# Fitting an antibody to a putative sterol carrier protein

How do you grip a surface that is oily in one place and charged right beside it? This site on a putative sterol carrier protein from Pseudogracilibacillus mixes methionine, phenylalanine and isoleucine with polar and basic residues. A binder has to cover the nonpolar atoms while offering partners to any polar groups it takes away from water.

Target sequence: MDIDRMPLNEIWQEIDRKANEQPILLKDMNATYSFTITGNDEGTYGLTFSDGIATVIDGGINDADCSLTMSVDNFRKLLQGNLNSATAFMTGRLKVKGNIGLALKLENLLKKYSL

Starting antibody Fv: VH: EVQLQESGPSLVKPSQTLSLTCSVTGDSITREAWSWIRKFPGNKLEYMGYILFETYIGYHPSLKSRISITRDTSKNQHYLQLSSVTTEDTATYYCANVHDGYWGEGTLVTVSA VL: DIVLTQSPATLSVTPGDSVSLSCRASQSLDDDLHWYQQKSHESPRLLIKYASELLSGIPSRFSGSGSGTDFTLSINSVETEDFGMYFCQQAKEFTMTFGGGTKLEIK

Modelled complex:
């Protein structure tokens, strides 16, 4: 998968398809995320984990447990396991509302998926 | 306007614990990242560690066995403790918000017998 | 740890001169390199984020450039208030590190 060249909407379609391929990885996930992606390819998306199922929501989620704002380039880095959430937050490339622990938990989950 | 002020002893004996307080005004310590950095004689800076939001703490690996960063939200303060100090820990200690580039005035701590 | 090497260690200049300060990283930072100024008897002040993003309130005579491993802080027409120490800092990795600094002093 060449995330560096995929449009944002196709990246989210791939997330929707792949997230449920390994349900055991999701068994401890129970949270809602909202993503505001900025830059040349922008959009708002939700990601809900409940009962071992991941669901992508076009347009985001109001009052998510963790709301993340980042550029599309940094979003690609996050998916590739190339973005450290703590340092990105400290330098201003990642904005977080709500529980940053959920951002770290998501980062650890993404590392379990190949790519 | 965010203001940071370090306080604590200026002289500590070897093997003791260095304890410093960072008092923050103009913002809440639960909302952002707050860091401790020190400057050694000779102008070498070392990033010691941070506390994010409420509880997420990271320490420089070389200090991990001796450092503790804690906070008290009711006082809008965070604290540095560095145990088992030696003369190599003589430095000016700063608290900082690296996100917006705010640093305290710094406090010189000398470790001497 | 990522090592940041600053050069020169000292720059002696006359006000009005233009200068460039170098920071070289032991591995690629992309643009995750930041510049601080520390004047005598003052706290460090962040000048530039992400190699080239000048912070609000910093005079436009300051600029930053570079990516990867080689970065430059430039001061066009140095003013008397610019003398002091300049540090680069990386945040590419959790273990954030600083360069050894460049002292800008009056000739």
């Amino acid at each position: 998968m060449d995330i560096d060249r995929m449009p944002l909407n196709e990246i989210w379609q791939e997330i929707d398809r792949k997230a449920n391929e390994q349900p055991i990885l999701l068994k401890d996930m129970n949270a809602t995320y909202s993503f505001t992606i900025t830059g040349n390819d922008e959009g708002t998306y939700g990601l809900t984990f409940s009962d071992g199922i991941a669901t992508v929501i076009d347009g985001g989620i109001n009052d998510a447990d963790c709301s993340l704002t980042m550029s599309v380039d940094n979003f690609r880095k996050l998916l590739q396991g190339n973005l450290n959430s703590a340092t990105a937050f400290m330098t201003g490339r990642l904005k977080v509302k709500g529980n940053i622990g959920l951002a770290l938990k998501l980062e650890n989950l993404l590392k379990k998926y190949s790519l | 306007e965010v203001q940071l002020q370090e306080s604590g002893p200026s002289l500590v004996k070897p093997s003791q614990t260095l304890s410093l307080t960072c008092s923050v005004t103009g913002d809440s310590i639960t909302r952002e990242a707050w860091s401790w950095i020190r400057k050694f004689p000779g102008n070498k800076l070392e990033y010691m560690g941070y506390i994010l939001f409420e509880t997420y703490i990271g320490y420089h690996p070389s200090l991990k066995s001796r450092i503790s960063i804690t906070r008290d939200t009711s006082k809008n303060q965070h604290y540095l403790q560095l145990s088992s100090v030696t003369t190599e820990d003589t430095a000016t200690y700063y608290c900082a918000n690296v996100h917006d580039g705010y640093w305290g005035e710094g406090t010189l701590v000398t470790v001497s017998a | 740890d990522i090592v940041l090497t600053q050069s020169p260690a000292t720059l002696s200049v006359t006000p009005g001169d233009s200068v460039s300060l170098s920071c070289r990283a032991s591995q690629s930072l992309d643009d995750d390199l930041h510049w601080y100024q520390q004047k005598s008897h003052e706290s460090p002040r962040l000048l530039i984020k992400y190699a080239s993003e000048l912070l609000s309130g910093i005079p436009s005579r300051f600029s930053g450039s570079g990516s990867g491993t080689d970065f430059t802080l430039s001061i066009n027409s140095v003013e008397t208030e610019d003398f002091g120490m300049y540090f680069c800092q990386q945040a590419k990795e959790f273990t954030m590190t600083f360069g050894g600094g460049t002292k800008l002093e009056i000739k």

Numbering runs sequentially along each chain. Every structure and outcome here comes from a prediction model, and nothing has been measured.

At the start, the heavy chain gathers around target F89, M90 and I100, while the light chain meets target T87, T91, K77 and R93. Each variant is built on the best design so far, the current lead, and compared with it.

## 1. Heavy-chain A33G + light-chain F94N

Heavy-chain A33, in CDR-H1, rests against target M90, and light-chain F94, in CDR-L3, grazes target N84 and T87. The prediction is a gain in affinity, making this variant the current lead.

The new asparagine hydrogen-bonds to target N84, which phenylalanine cannot do. The glycine only brushes target F89, and heavy-chain Y56 loses its contacts with target N99 through G101. A polar partner for N84 plausibly helps, though neither mutation is tested alone.

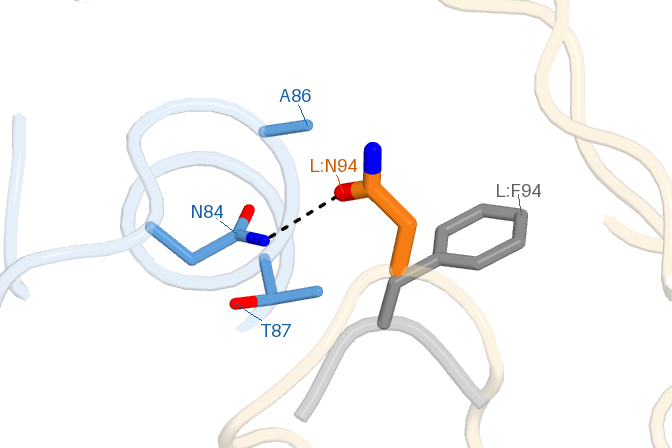
Light-chain F94N beside target N84, A86 and T87, with the old side chain gray, the new one orange and target residues blue. These views use one predicted model apiece and draw its polar contacts as dashes; a bond that most other predictions lack is treated as absent in the text.

## 2. Heavy-chain S35D + heavy-chain L52H + light-chain N94D

Heavy-chain S35 lies at the edge of target M90, heavy-chain L52 in CDR-H2 covers target A86, M90 and I100, and light-chain N94 bonds to target N84. This variant is predicted to bind far less tightly than the current lead.

The model cannot place it reliably. Putting a charge and a polar ring beside the oily patch is a likely cause.

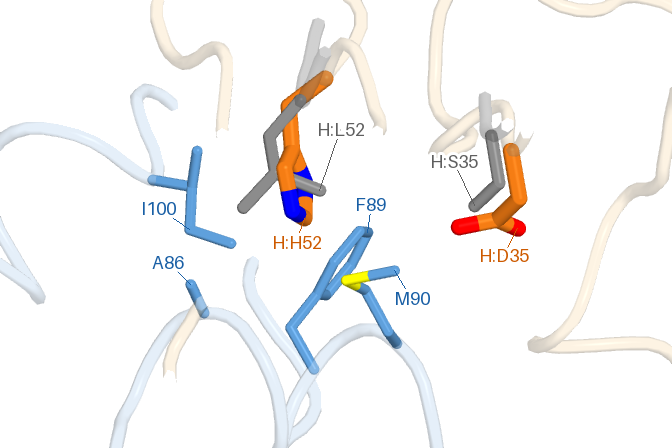
Heavy-chain L52H + S35D with target A86, F89, M90 and I100.

## 3. Light-chain Y50W + M96L

Light-chain Y50, in CDR-L2, lies against target T91 and R93 and hydrogen-bonds to T91. Light-chain M96, in CDR-L3, touches target T87 and M90. The pair is expected to come out about level with the current lead, which stays.

Tryptophan keeps the packing without the hydrogen bond, and leucine keeps only M90. The aromatic face may matter more here than the hydroxyl.

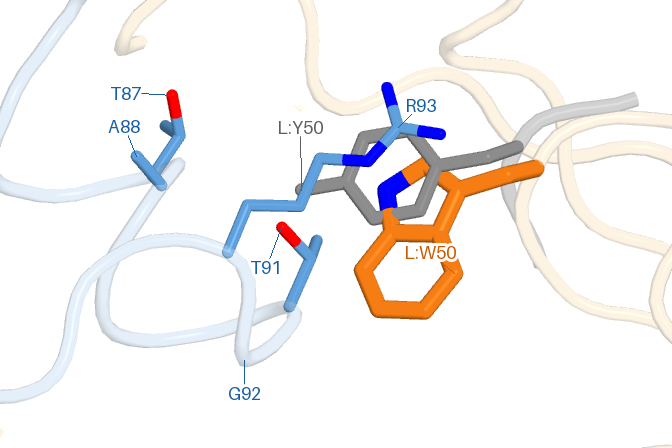
Light-chain Y50W with target T87, T91 and R93.

## 4. Light-chain D32F + E53I

Light-chain D32, in CDR-L1, skims target T87, while light-chain E53, in CDR-L2, forms a salt bridge with target R93. After these mutations, the binder shows a large loss in modelled affinity.

No dependable complex emerges. Replacing two acids with hydrophobic residues probably suits this basic part of the target poorly.

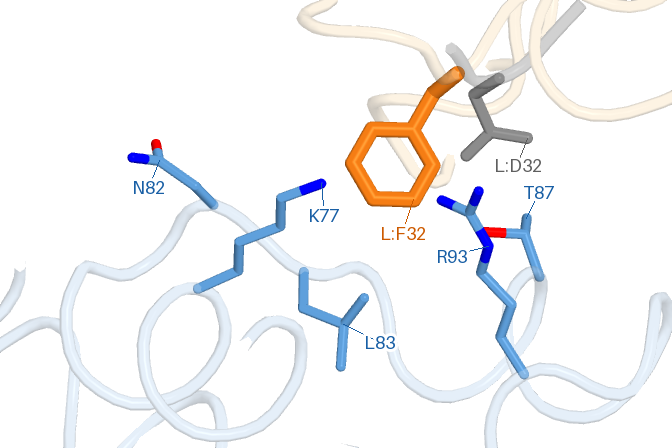
Light-chain D32F with target K77, T87 and R93.

## 5. Heavy-chain E32F + light-chain D31G

Heavy-chain E32, in CDR-H1, has slight contact with target F89, and light-chain D31, in CDR-L1, pairs with target R93. The computed verdict is an impaired binder.

The phenylalanine finds no lasting partner. Target R93 gains a backbone hydrogen bond from light-chain Y50 but loses its salt bridges to both light-chain D31 and E53, apparently a poor trade.

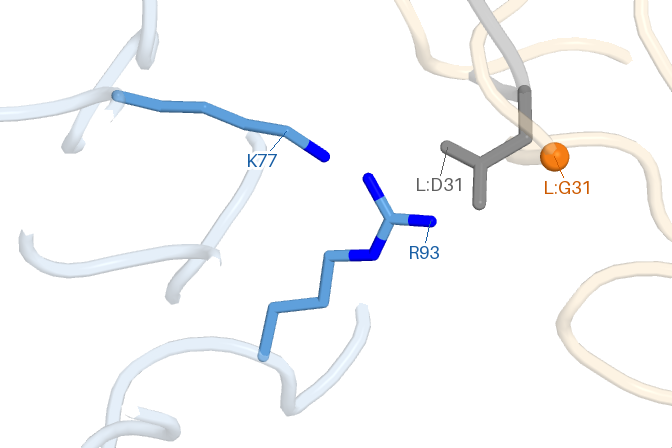
Light-chain D31G with target K77 and R93.

## 6. Heavy-chain Y50T + light-chain E93K

Heavy-chain Y50, in CDR-H2, presses on target A86 and M90, while light-chain E93, in CDR-L3, only brushes target N84 and T87. The model returns a loss in affinity.

Threonine still reaches M90 but not A86, and the lysine remains peripheral. Less cover over the nonpolar patch may be responsible, although the charge reversal could also hurt.

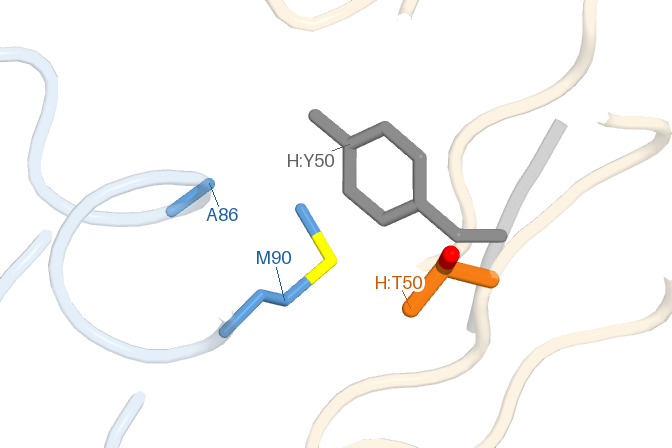
Heavy-chain Y50T with target A86 and M90.

## 7. Heavy-chain T55W + light-chain Y50Q

Heavy-chain T55, in CDR-H2, hydrogen-bonds to the backbone of target G101, and light-chain Y50 spans target T91 and R93. Predicted binding is less tight than the current lead's.

The tryptophan makes no stable contact, and the glutamine retains only R93. Light-chain K49 loses its bond to T91, while light-chain D32 replaces E53 as a partner for R93. Lost contacts on either chain could explain the drop.

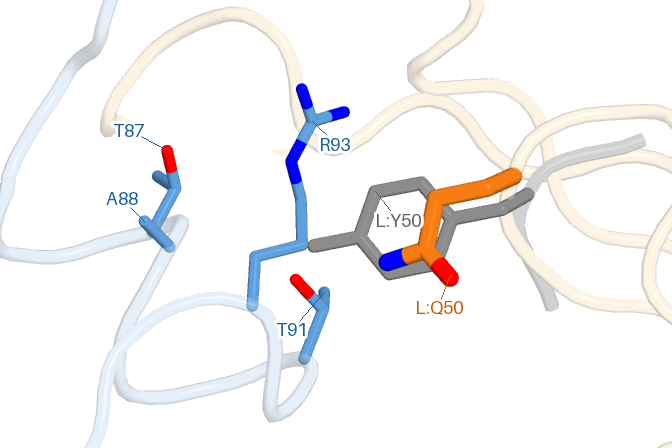
Light-chain Y50Q with target T87, A88, T91 and R93.

## 8. Heavy-chain S35D + Y56W

Heavy-chain S35, in CDR-H1, just reaches target M90, and heavy-chain Y56, in CDR-H2, leans on target L104. This variant is expected to fall far behind the current lead.

There is no trustworthy pose to inspect. Both variants carrying S35D fare this way, which suggests that a carboxylate near M90 is costly without proving it.

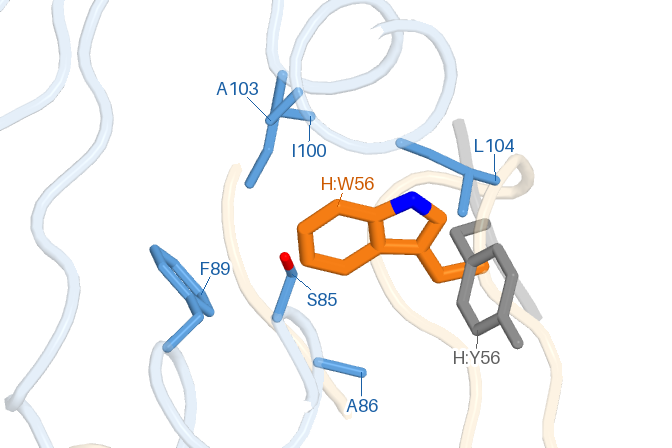
Heavy-chain Y56W with target A86, F89, I100 and L104.

## 9. Heavy-chain E32L + light-chain D31H

Heavy-chain E32 grazes target F89, and light-chain D31 makes its salt bridge with target R93. With both replaced, computed affinity falls below that of the current lead.

Leucine engages F89 no more than glutamate does, and histidine has no persistent contact. Heavy-chain H99 gains a hydrogen bond to the backbone of target G92, but that seems not to repay the missing salt bridge.

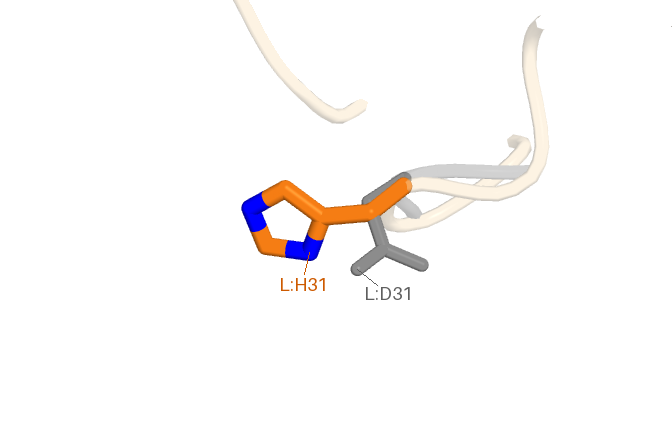
Light-chain D31H, with the old binder laid onto the new pose and no target residue close enough to draw.

## 10. Light-chain K92R + N94S

In CDR-L3, light-chain K92 lightly touches target N82, N84 and T87, and light-chain N94 hydrogen-bonds to N84. The predicted verdict is a roughly equivalent binder, so neither mutation is kept.

Serine preserves the bond to N84, while arginine makes only glancing contacts. Either small, neutral polar side chain appears to serve at position 94.

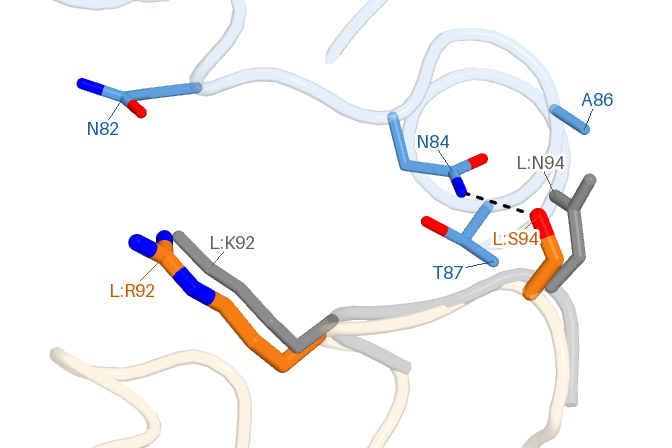
Light-chain K92R + N94S with target N82, N84, A86 and T87.

## 11. Heavy-chain Y50V + heavy-chain T55D + light-chain K49R

Heavy-chain Y50 covers target A86 and M90. Heavy-chain T55 and light-chain K49, a framework residue, bond to the target backbone at G101 and T91 respectively. The prediction is a large loss in affinity.

The model settles on no convincing arrangement. Disturbing three contacting residues at once may be too much, and their effects cannot be separated.

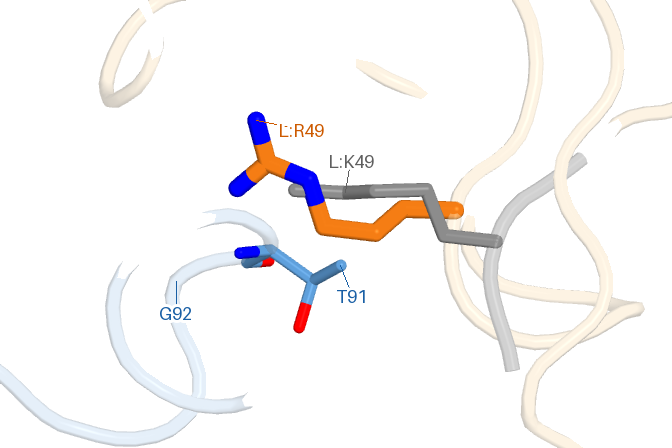
Light-chain K49R with target T91 and G92.

## 12. Heavy-chain E32V + light-chain E53Q + light-chain K92L

Heavy-chain E32 skims target F89, light-chain E53 pairs with target R93, and light-chain K92 brushes target N82, N84 and T87. As modelled, this variant binds less tightly than the current lead.

Glutamine is similar in shape to glutamate but uncharged, so the salt bridge disappears, a likely contributor. Valine and leucine add no firm contacts, and some packing on target T87 and T91 is lost elsewhere.

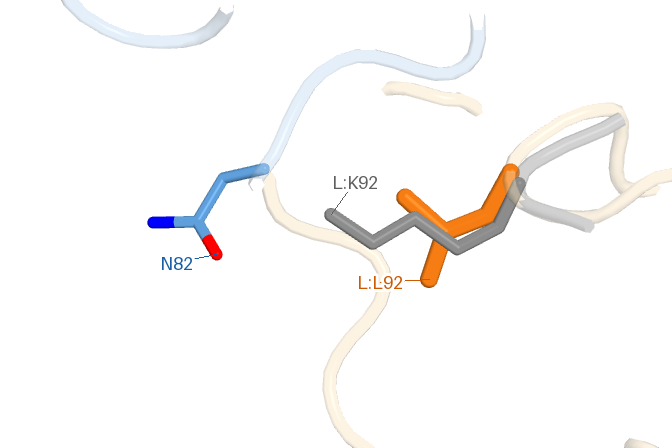
Light-chain K92L with target N82.

## 13. Heavy-chain Y56K + light-chain D31N

Heavy-chain Y56 sits against target L104, and light-chain D31 pairs with target R93. The variant is expected to trail the current lead by a wide margin.

Its placement is too uncertain to read contacts from. Removing an acid and adding a lysine both make the binder more positive, which may be unfavorable at a site bearing K77 and R93.

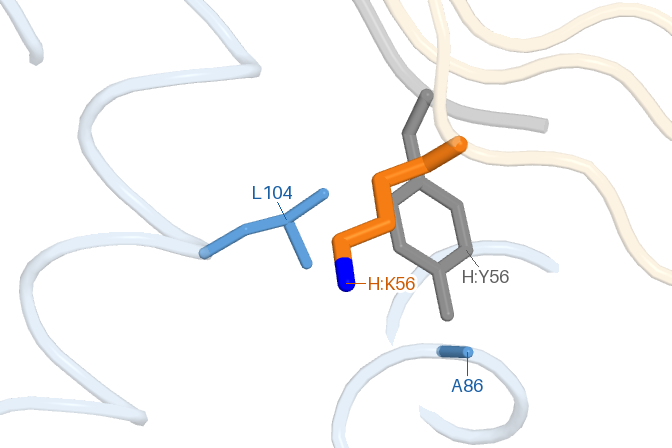
Heavy-chain Y56K with target A86 and L104.

## 14. Heavy-chain Y50T + light-chain D32E

Heavy-chain Y50 contacts target A86 and M90, while light-chain D32 just reaches target T87. After the change, predicted affinity is lower than the current lead's.

Threonine again gives up A86, the glutamate finds no steady partner, and light-chain D30 loses its salt bridge to target K77. Every variant that shrinks heavy-chain Y50 does worse, hinting that the ring's reach matters.

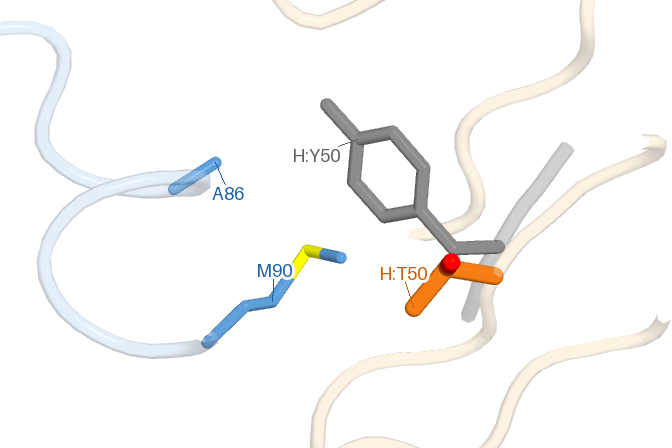
Heavy-chain Y50T beside target A86 and M90.

## 15. Heavy-chain V98G + light-chain K92R

Heavy-chain V98, in CDR-H3, has only marginal contact with target M90, as does light-chain K92 with target N82, N84 and T87. The computed verdict is an improved binder, and it becomes the current lead.

Arginine now hydrogen-bonds to the backbone of N82. Glycine grazes target M90 and T91, and neighboring heavy-chain H99 loses its packing against both. K92R makes no such bond in variant 10, so the glycine may allow a subtly different fit, though that variant also differs at light-chain position 94.

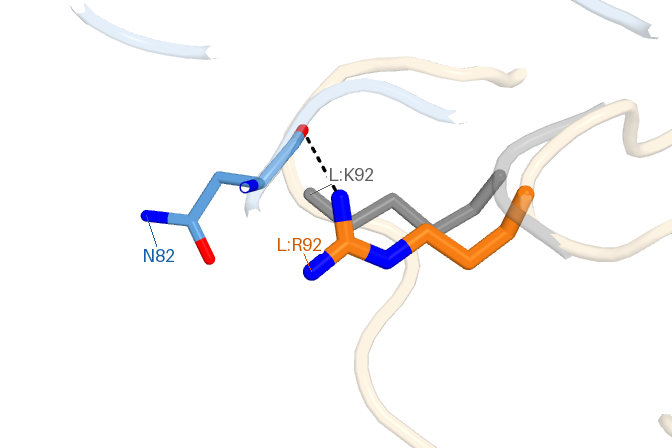
Light-chain K92R with target N82.

## 16. Heavy-chain Y56S + light-chain D30L + light-chain A91S

Heavy-chain Y56 touches target A86 and L104, and light-chain D30, in CDR-L1, pairs with target K77. Light-chain A91, in CDR-L3, holds target T87 through packing and a backbone hydrogen bond. The model gives a gain in affinity, and all three mutations are kept.

Light-chain L30 settles against target N82, light-chain S91 preserves the T87 contacts, and heavy-chain S56 has no regular partner. Light-chain D31 pairs with both K77 and R93 in this design, perhaps making the neighboring acid dispensable. The contacts do not clearly explain the gain.

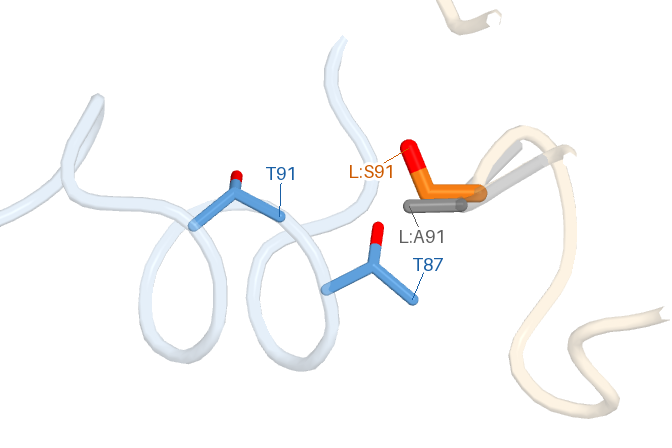
Light-chain A91S with target T87 and T91.

## What this target wants from a binder

Variant 16 is the best design overall, carrying heavy-chain A33G + Y56S + V98G and light-chain D30L + A91S + K92R + F94N. It is predicted to bind far better than the start, with moderate confidence in the modelled interface.

Final sequence: VH: EVQLQESGPSLVKPSQTLSLTCSVTGDSITREGWSWIRKFPGNKLEYMGYILFETSIGYHPSLKSRISITRDTSKNQHYLQLSSVTTEDTATYYCANGHDGYWGEGTLVTVSA VL: DIVLTQSPATLSVTPGDSVSLSCRASQSLLDDLHWYQQKSHESPRLLIKYASELLSGIPSRFSGSGSGTDFTLSINSVETEDFGMYFCQQSRENTMTFGGGTKLEIK

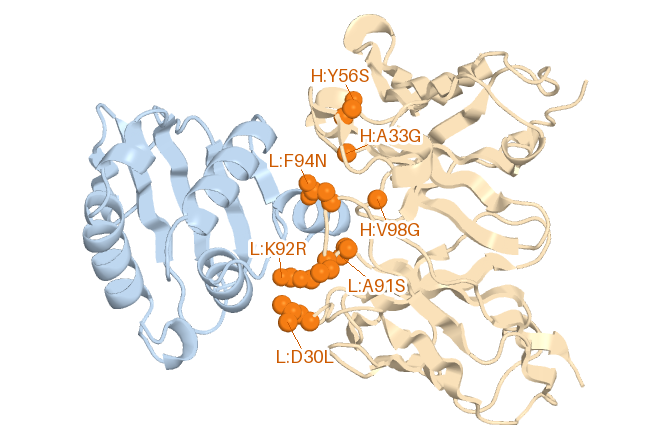
The whole final complex, with the target pale blue, the binder pale orange and side chains that differ from the start as orange spheres.

The predictions favor large nonpolar or aromatic side chains over the target's F89, M90 and I100 patch. Heavy-chain Y50, L52 and F53 supply them, while heavy-chain H99 bonds backbone to backbone with M90. At the basic edge, they favor acids at light-chain 31 and 53, an aromatic ring at light-chain 50 across target T91 and R93, and retaining light-chain K49 at the T91 backbone.

CDR-L3 is best served by hydrogen bonding: a small residue at light-chain 91 whose backbone meets target T87, arginine at 92 for the backbone of target N82, and asparagine or serine at 94 for target N84. Small residues are accommodated at heavy-chain 33, 56 and 98.

The predictions argue against shrinking heavy-chain Y50, placing an acid at heavy-chain 35 beside target M90, or removing the acids that pair with target R93. Because every variant combines mutations, these preferences remain inferences about the individual positions.